The target is OrfD, from Brachyspira hyodysenteriae.

Target sequence: MYLPIAEKKKQQLIAKYNIEKEIIALENVILNKPSIIETDQFYTINGHKFPIYKRSSSAIFSSNICLKDQLILFFIRCNDKVLFTDIKFEE

Starting binder sequence: NLSHLSKEEREKVEGAEAYLNGSEKLVDAIKKDPKKYDKKEAIAKLKDILEFLEELKPMDVKGKKRVLKKLKKLIKKLQ

Here is the predicted structure of the unmutated complex.
């Protein structure tokens, strides 16, 4: 499940880079878990702070291979659920 | 040949296949012209891809074993 703003960013990245399948793969890794990084940032829900985690994948586009490109998905864990809070493509 | 899977399972397989195919293209590009790529960055990216593929489900995607072998071999060669 994505925050509305994160869902909008996801659709923008899909439109710009045609990476929907790479995003699905990264979502699946996060849902099955273990190699994640805790950021120093928090997402607040009703006064409760949840640490924001991230997981990156190497962005591997069929038409352009760049070693520095990364897809990064940000999320929290709340009540055994994952909530995706942001998504970025870094060049 | 994917007709026995649910739509959700098919999307997972297609996502895994896309990532696997891109990984193989990167391996092959580095092998073809290794001096074009920074060695440390290439090793780091290949190791990240290897870790990602090992965590990726479903694990029975076609060609996964072949690409993992190519990845490991190239990492070893570059180190």
């Amino acid at each position: 499940m994505y925050l509305p703003i994160a869902e909008k960013k996801k659709q923008q990245l899909i439109a710009k880079y045609n990476i929907e399948k790479e995003i699905i793969a990264l979502e699946n890794v996060i849902l099955n878990k273990p190699s994640i990084i805790e950021t120093d940032q928090f997402y607040t829900i009703n006064g409760h702070k949840f640490p924001i985690y991230k997981r990156s994948s190497s962005a591997i586009f069929s038409s352009n291979i760049c070693l520095k490109d990364q897809l990064i998905l940000f999320f929290i864990r709340c009540n055994d659920k994952v909530l995706f809070t942001d998504i970025k493509f870094e060049e | 040949n994917l007709s026995h899977l649910s739509k959700e399972e098919r999307e997972k397989v297609e996502g895994a296949e896309a990532y696997l195919n891109g990984s193989e293209k990167l391996v092959d590009a580095i092998k073809k012209d290794p001096k074009k790529y920074d060695k440390k960055e290439a090793i780091a990216k290949l190791k990240d891809i290897l870790e990602f593929l090992e965590e990726l489900k479903p694990m029975d995607v076609k060609g996964k074993k072949r690409v993992l072998k190519k990845l490991k071999k190239l990492i070893k060669k570059l180190q």

All the structures and binding outcomes here are computed by a model, and none has been measured.

The first design carries Y19L/E51T, and it looks like a far worse binder than the starting design in the prediction. Y19, on the binder's first helix, lies against the target's S57 and I60 and hydrogen bonds to the backbone of S58. E51, on the second helix, hydrogen bonds to the target's S35. Leucine has neither tyrosine's ring nor its hydroxyl, and threonine has less reach than glutamate. The model cannot place this variant with confidence, and either mutation could be responsible.

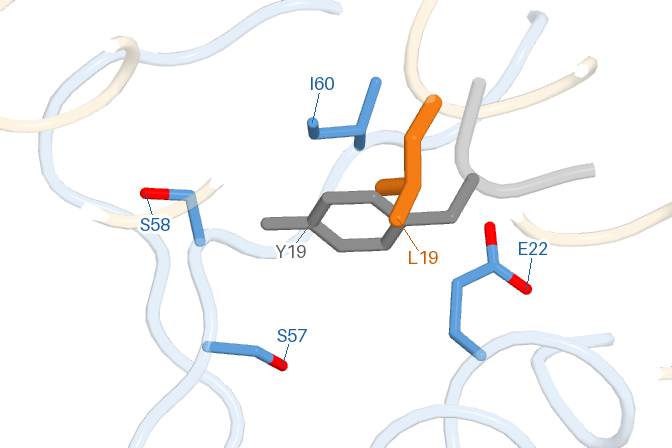
Y19L laid onto the earlier pose near the target's E22, S57, S58 and I60, with the old side chain gray, the new one orange and target residues blue. In every panel, a dashed line is a polar contact in that particular model; the discussion ignores those that don't recur across predictions.

The H4G/N21A variant shows better predicted binding. Neither the binder's loop position 4 nor its first-helix position 21 touches the target steadily, before or after, so the contacts don't explain the gain. Alanine generally suits a helix better than asparagine does, which may help indirectly. Both mutations are carried forward, and this becomes the best design so far.

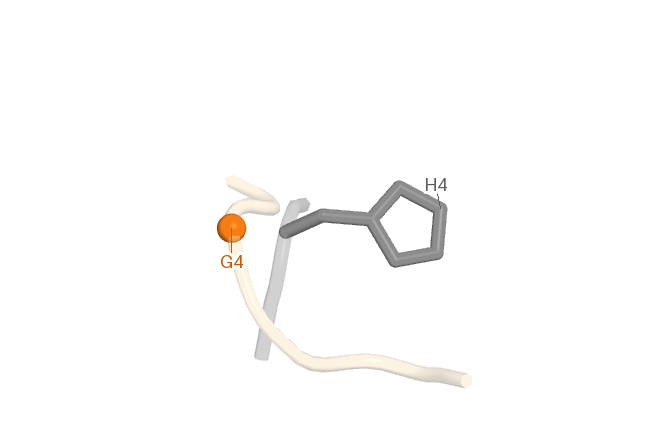
H4G, with no target residue close enough to be drawn.

The modelled outcome of Y19W/K57H is a loss of binding. In the best design so far, Y19 rests against the target's A59. Tryptophan spreads across the target's E22, A25, S57, S58, A59 and F61 and hydrogen bonds to the backbone of E22, while the binder's L26 picks up the target's I60. Binder position 57, in a loop, only grazes the target's N32 as either lysine or histidine. The contacts don't account for the loss, a reminder that touching more of the target need not help. Neither mutation is kept.

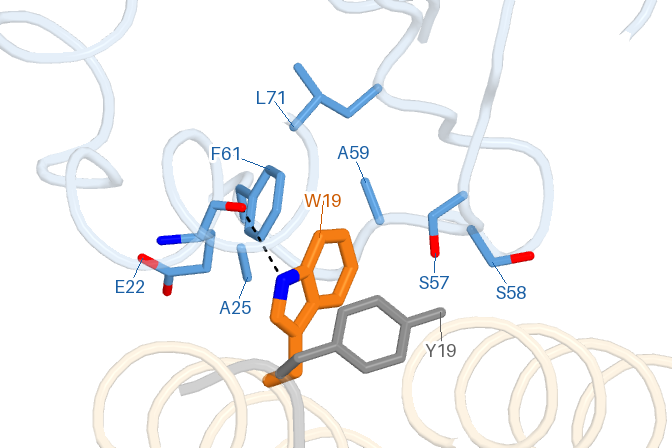
Y19W among the target's E22, A25, S57, S58, A59, F61 and L71.

K12A/Y19H is predicted to leave the binder stronger. On the first helix, alanine gives up K12's contact with the target's N28, and histidine at 19 sits against the target's E22 instead of A59. Elsewhere, the binder's E11 meets the target's I24, its L26 gains the target's I60 and L67, and its D48 loses a hydrogen bond to the target's S58. Better burial of hydrophobic side chains may outweigh the lost contacts, though neither mutation can be credited alone. This is now the best design so far.

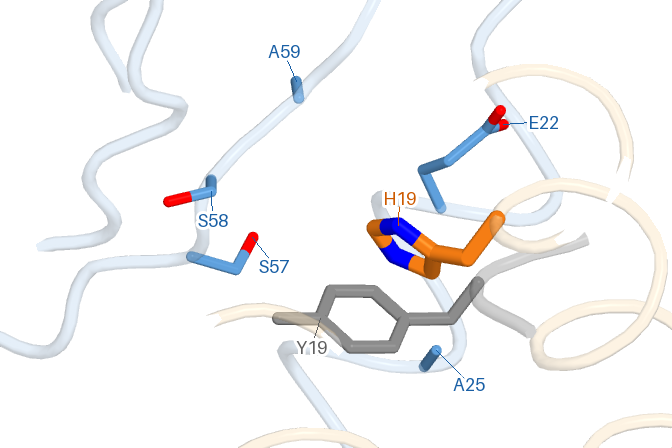
Y19H beside the target's E22, A25, S57, S58 and A59.

Put simply, the model expects E14K/L26F to make this binder stick to the target much less tightly. The binder's E14 lies against the target's K21, and a lysine there, carrying the same charge as K21, makes no steady contact. Farther along the first helix, L26 nestles among the target's I60, I65 and L67, whereas phenylalanine keeps only L67. The binder's Y37 and A42 also lose the target's L67, and E11 loses I24. Charge repulsion and an ill-fitting ring are both plausible causes, and both mutations are dropped.

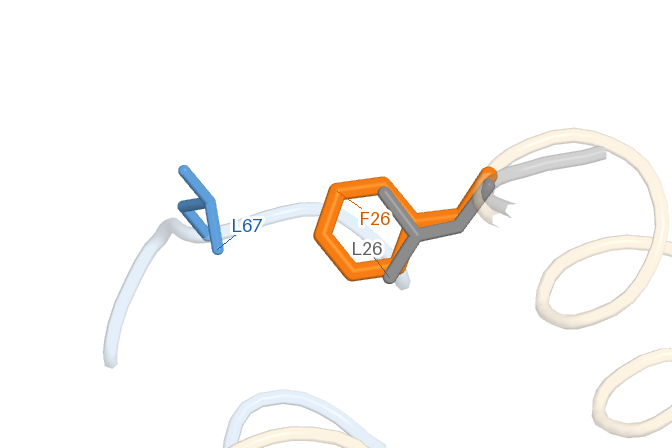
L26F near the target's L67, with the old binder laid onto the new pose.

The G22D/L26I variant looks like a much worse binder than the best design so far, with no reliable predicted pose. G22, on the binder's first helix, just brushes the target's I60, so aspartate would put bulk and charge beside a hydrophobic side chain. Isoleucine at 26 stays hydrophobic but branches closer to the backbone, which may spoil the fit against the target's I60, I65 and L67. Neither is carried forward.

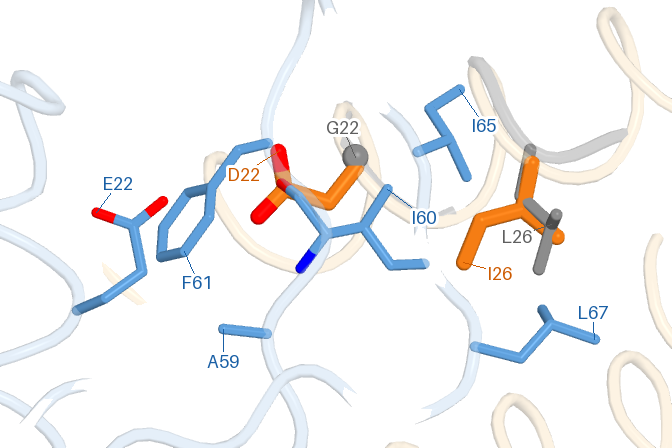
L26I and G22D laid onto the earlier pose, near the target's E22, A59, I60, F61, I65 and L67.

G22K/K25R shows far poorer computed binding, and again the model finds no convincing arrangement. The binder's K25, also on the first helix, lies against the target's S62, and arginine preserves its positive charge. Replacing G22 is the more drastic change. With both an acidic and a basic replacement appearing in weaker designs, a lack of room near the target's I60 is a reasonable guess. The pair is discarded.

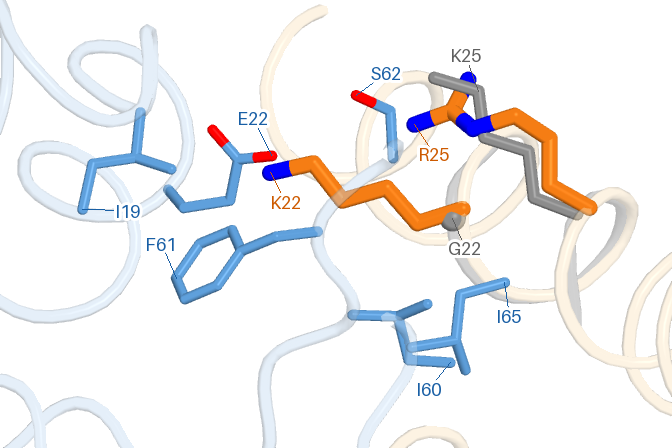
G22K and K25R laid onto the earlier pose, near the target's I19, E22, I60, F61, S62 and I65.

The predicted outcome of G15A/D60N is a large loss of binding. G15, on the binder's first helix, skims the target's K21 and A25. Alanine presses against A25, while the binder's A18 loses its contact with the target's E22. The binder's loop position 60 has no steady contact as either aspartate or asparagine. Even a methyl group may wedge the two helices apart, though an indirect effect of D60N can't be excluded. Both mutations are left behind.

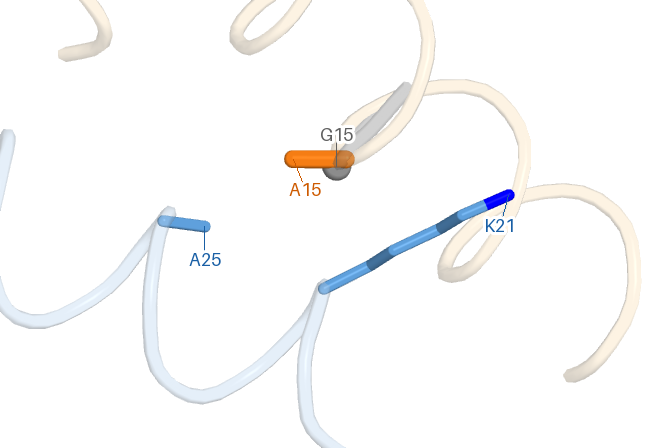
G15A facing the target's K21 and A25.

K25R/I49K leaves the binder much weaker in the model, with no trustworthy pose. I49, on the second helix, sits against the target's S58 and I60, and lysine would push a charge into that snug, partly hydrophobic spot. That seems a likelier cause than the mild swap at 25, beside the target's S62, but this design doesn't separate them. Neither is kept.

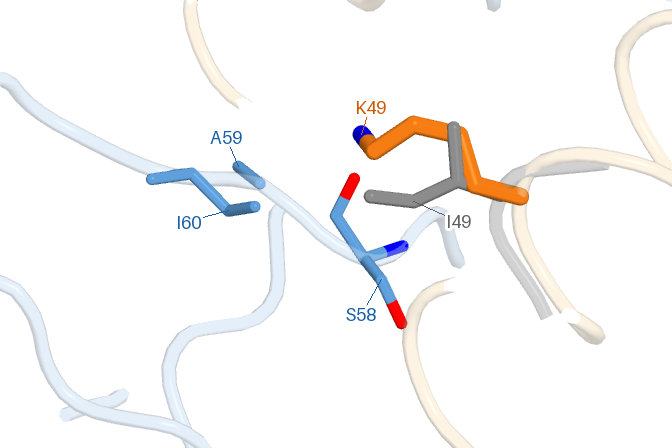
I49K laid onto the earlier pose, near the target's S58, A59 and I60.

With H19Q/L56F, the binder is expected to stick far less tightly, and its position on the target becomes uncertain. Glutamine removes the ring that H19 sets against the target's E22. L56, in the loop after the binder's second helix, fits against A25, N28 and V29 on the target's helix, where phenylalanine may be too bulky. The best design so far stands.

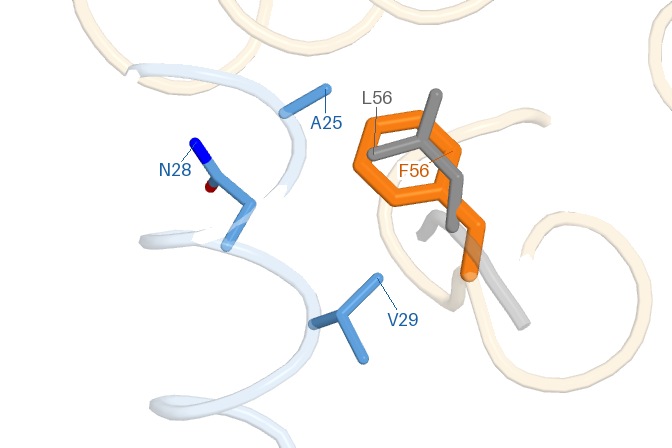
L56F beside the target's A25, N28 and V29.

The K45N/K57H variant looks far worse than the best design so far, and the prediction yields no dependable pose. K45, on the binder's second helix, runs along the target's S58, I60 and L67 and hydrogen bonds to the backbone of A59, L67 and D69. Lysine suits this loop because its long hydrocarbon stem can deliver a charged tip to backbone oxygens, which asparagine is probably too short to reach. The binder's K57 now touches the target's N32 and makes a backbone hydrogen bond to N28, so changing it may cost something too. Both mutations are dropped.

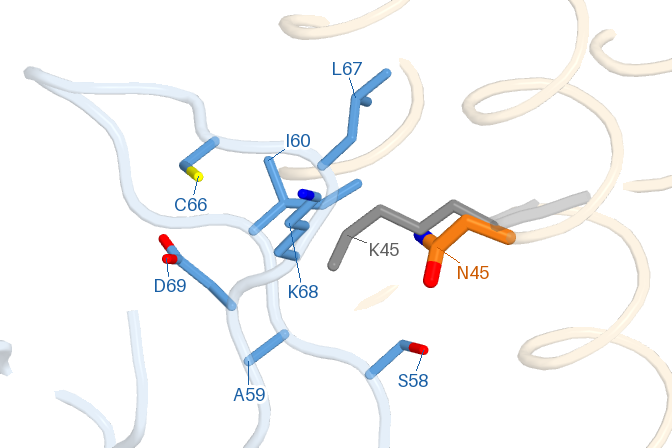
K45N laid onto the earlier pose, near the target's S58, A59, I60 and C66 through D69.

K45A/F52Q shows much poorer predicted binding, with no pose the model is sure of. Alanine removes K45's hydrogen-bonding tip and most of its stem. F52, also on the second helix, covers the target's A25, L26, V29 and S57, a mostly hydrophobic patch that suits an aromatic ring better than polar glutamine. Either loss could be enough, and neither mutation is retained.

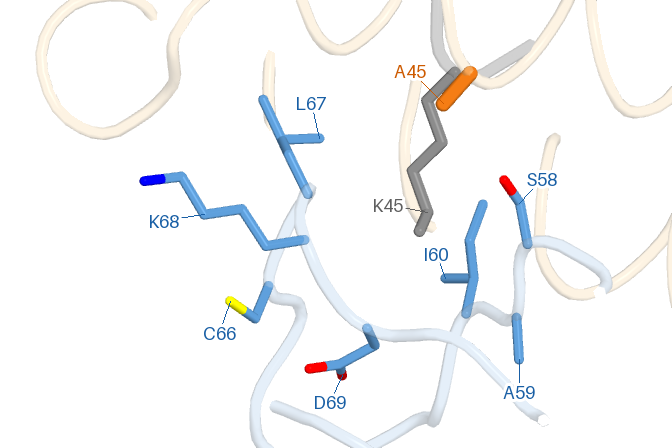
K45A laid onto the earlier pose, near the target's S58, A59, I60 and C66 through D69.

The computed outcome of A42T/L56I is a steep loss of binding. A42, on the binder's second helix, sits against the target's L67, which threonine hardly reaches, and the binder's L26 and E41 lose L67 as well. L26 also loses the target's I60. Isoleucine at 56 keeps the target's V29 but lets go of A25 and N28. New polar contacts do appear: a salt bridge from E14 to the target's K21, and hydrogen bonds from H19 to the target's S57 and E22 backbone. They apparently cannot make up for the looser packing, and the pair is discarded.

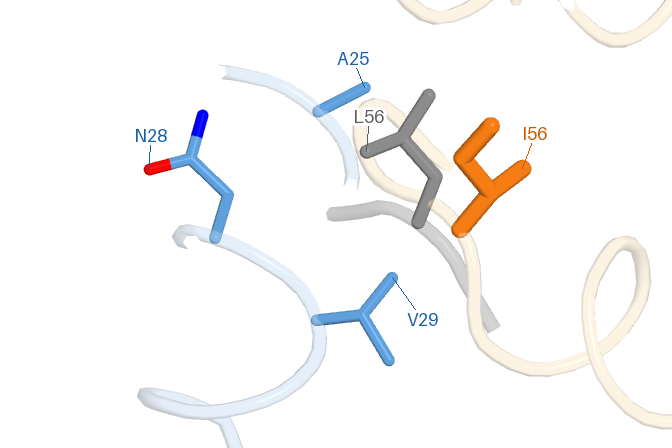
L56I beside the target's A25, N28 and V29.

E14R/K25R leaves a much weaker binder, by the model's estimate. Like lysine before it, arginine at 14 loses contact with the target's K21, consistent with repulsion between positive charges. At 25, lysine's contact with the target's S62 gives way to a faint brush with S63, N64 and I65. Neither mutation is carried forward.

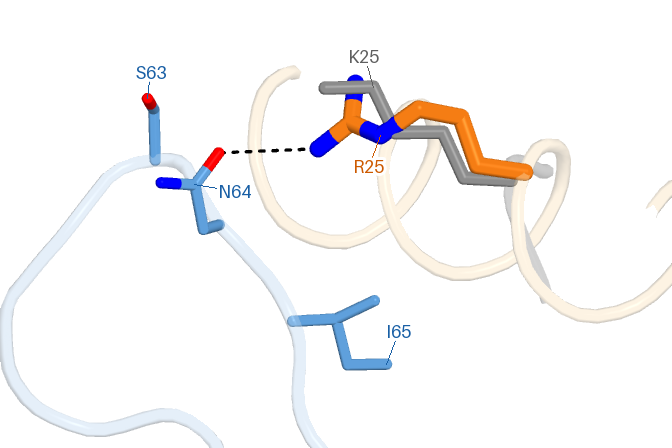
K25R near the target's S63, N64 and I65, with the old binder laid onto the new pose.

Put simply, H19Y/K25R is predicted to make this binder stick more tightly. The restored tyrosine keeps histidine's contact with the target's E22, adds contact with S57, and hydrogen bonds to both S57 and the E22 backbone. R25 trades the target's S62 for a hydrogen bond to the backbone of I60, and the binder's Y37 gains the target's I65. Their shares of the gain are unknown, but the result suggests that K25R's earlier losses owed more to its partner mutations. This becomes the best design so far.

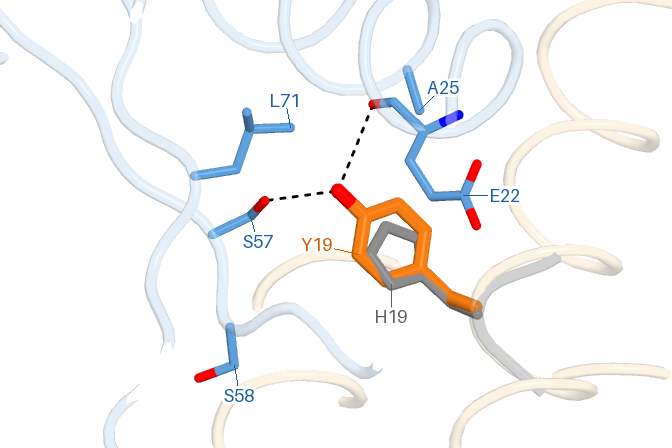
H19Y among the target's E22, A25, S57, S58 and L71.

The G22L/K45I variant looks like a far worse binder than the best design so far, and the model cannot settle on a pose. Leucine at 22 is uncharged, so crowding near the target's I60 would explain all the replacements tried there better than charge would. Isoleucine at 45 offers hydrophobic surface but cannot make lysine's hydrogen bonds to the backbone of the target's A59, L67 and D69. Both mutations are dropped.

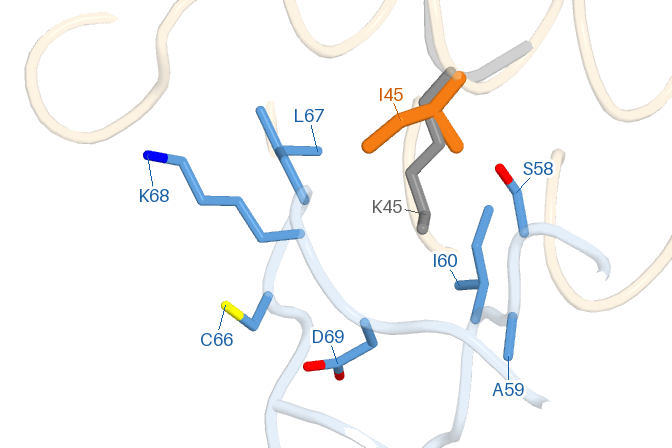
K45I laid onto the earlier pose, near the target's S58, A59, I60 and C66 through D69.

The best design overall is the one produced by H19Y/K25R. It differs from the start by H4G/K12A/N21A/K25R, with position 19 back at tyrosine. It is predicted to bind far better than the starting design, through a confidently modelled interface.

Final binder sequence: NLSGLSKEEREAVEGAEAYLAGSERLVDAIKKDPKKYDKKEAIAKLKDILEFLEELKPMDVKGKKRVLKKLKKLIKKLQ

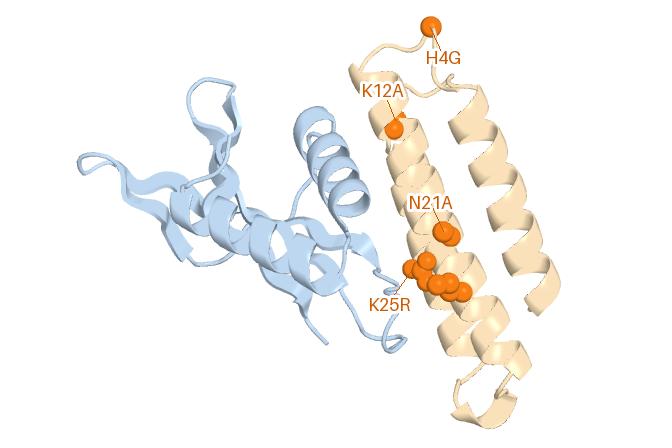
The final complex, with the target pale blue, the binder pale orange and the side chains that differ from the start as orange spheres.

For this target, the predictions favor a binder that fits closely against two hydrophobic patches. The target's I60, I65 and L67 are met by leucine at binder position 26, tyrosine at 37, a small alanine at 42 and isoleucine at 49. The helical patch around the target's A25 and V29 takes phenylalanine at 52 and leucine at 56.

The favored polar contacts often reach the target's backbone. Lysine at binder position 45 bonds to the target's A59, L67 and D69, arginine at 25 to I60, and tyrosine at 19 to E22 and S57, although histidine also appears at 19 in an improved design. Glutamates at binder positions 14 and 55 complement the target's K21 and R55.

Since mutations always came in pairs, the warnings are inferences. The predictions argue against adding side chains at the binder's G15 and G22, placing a positive charge at 14, putting charged or polar groups at 49 or 52, replacing K45, or reshaping the leucines at 26 and 56, even to isoleucine.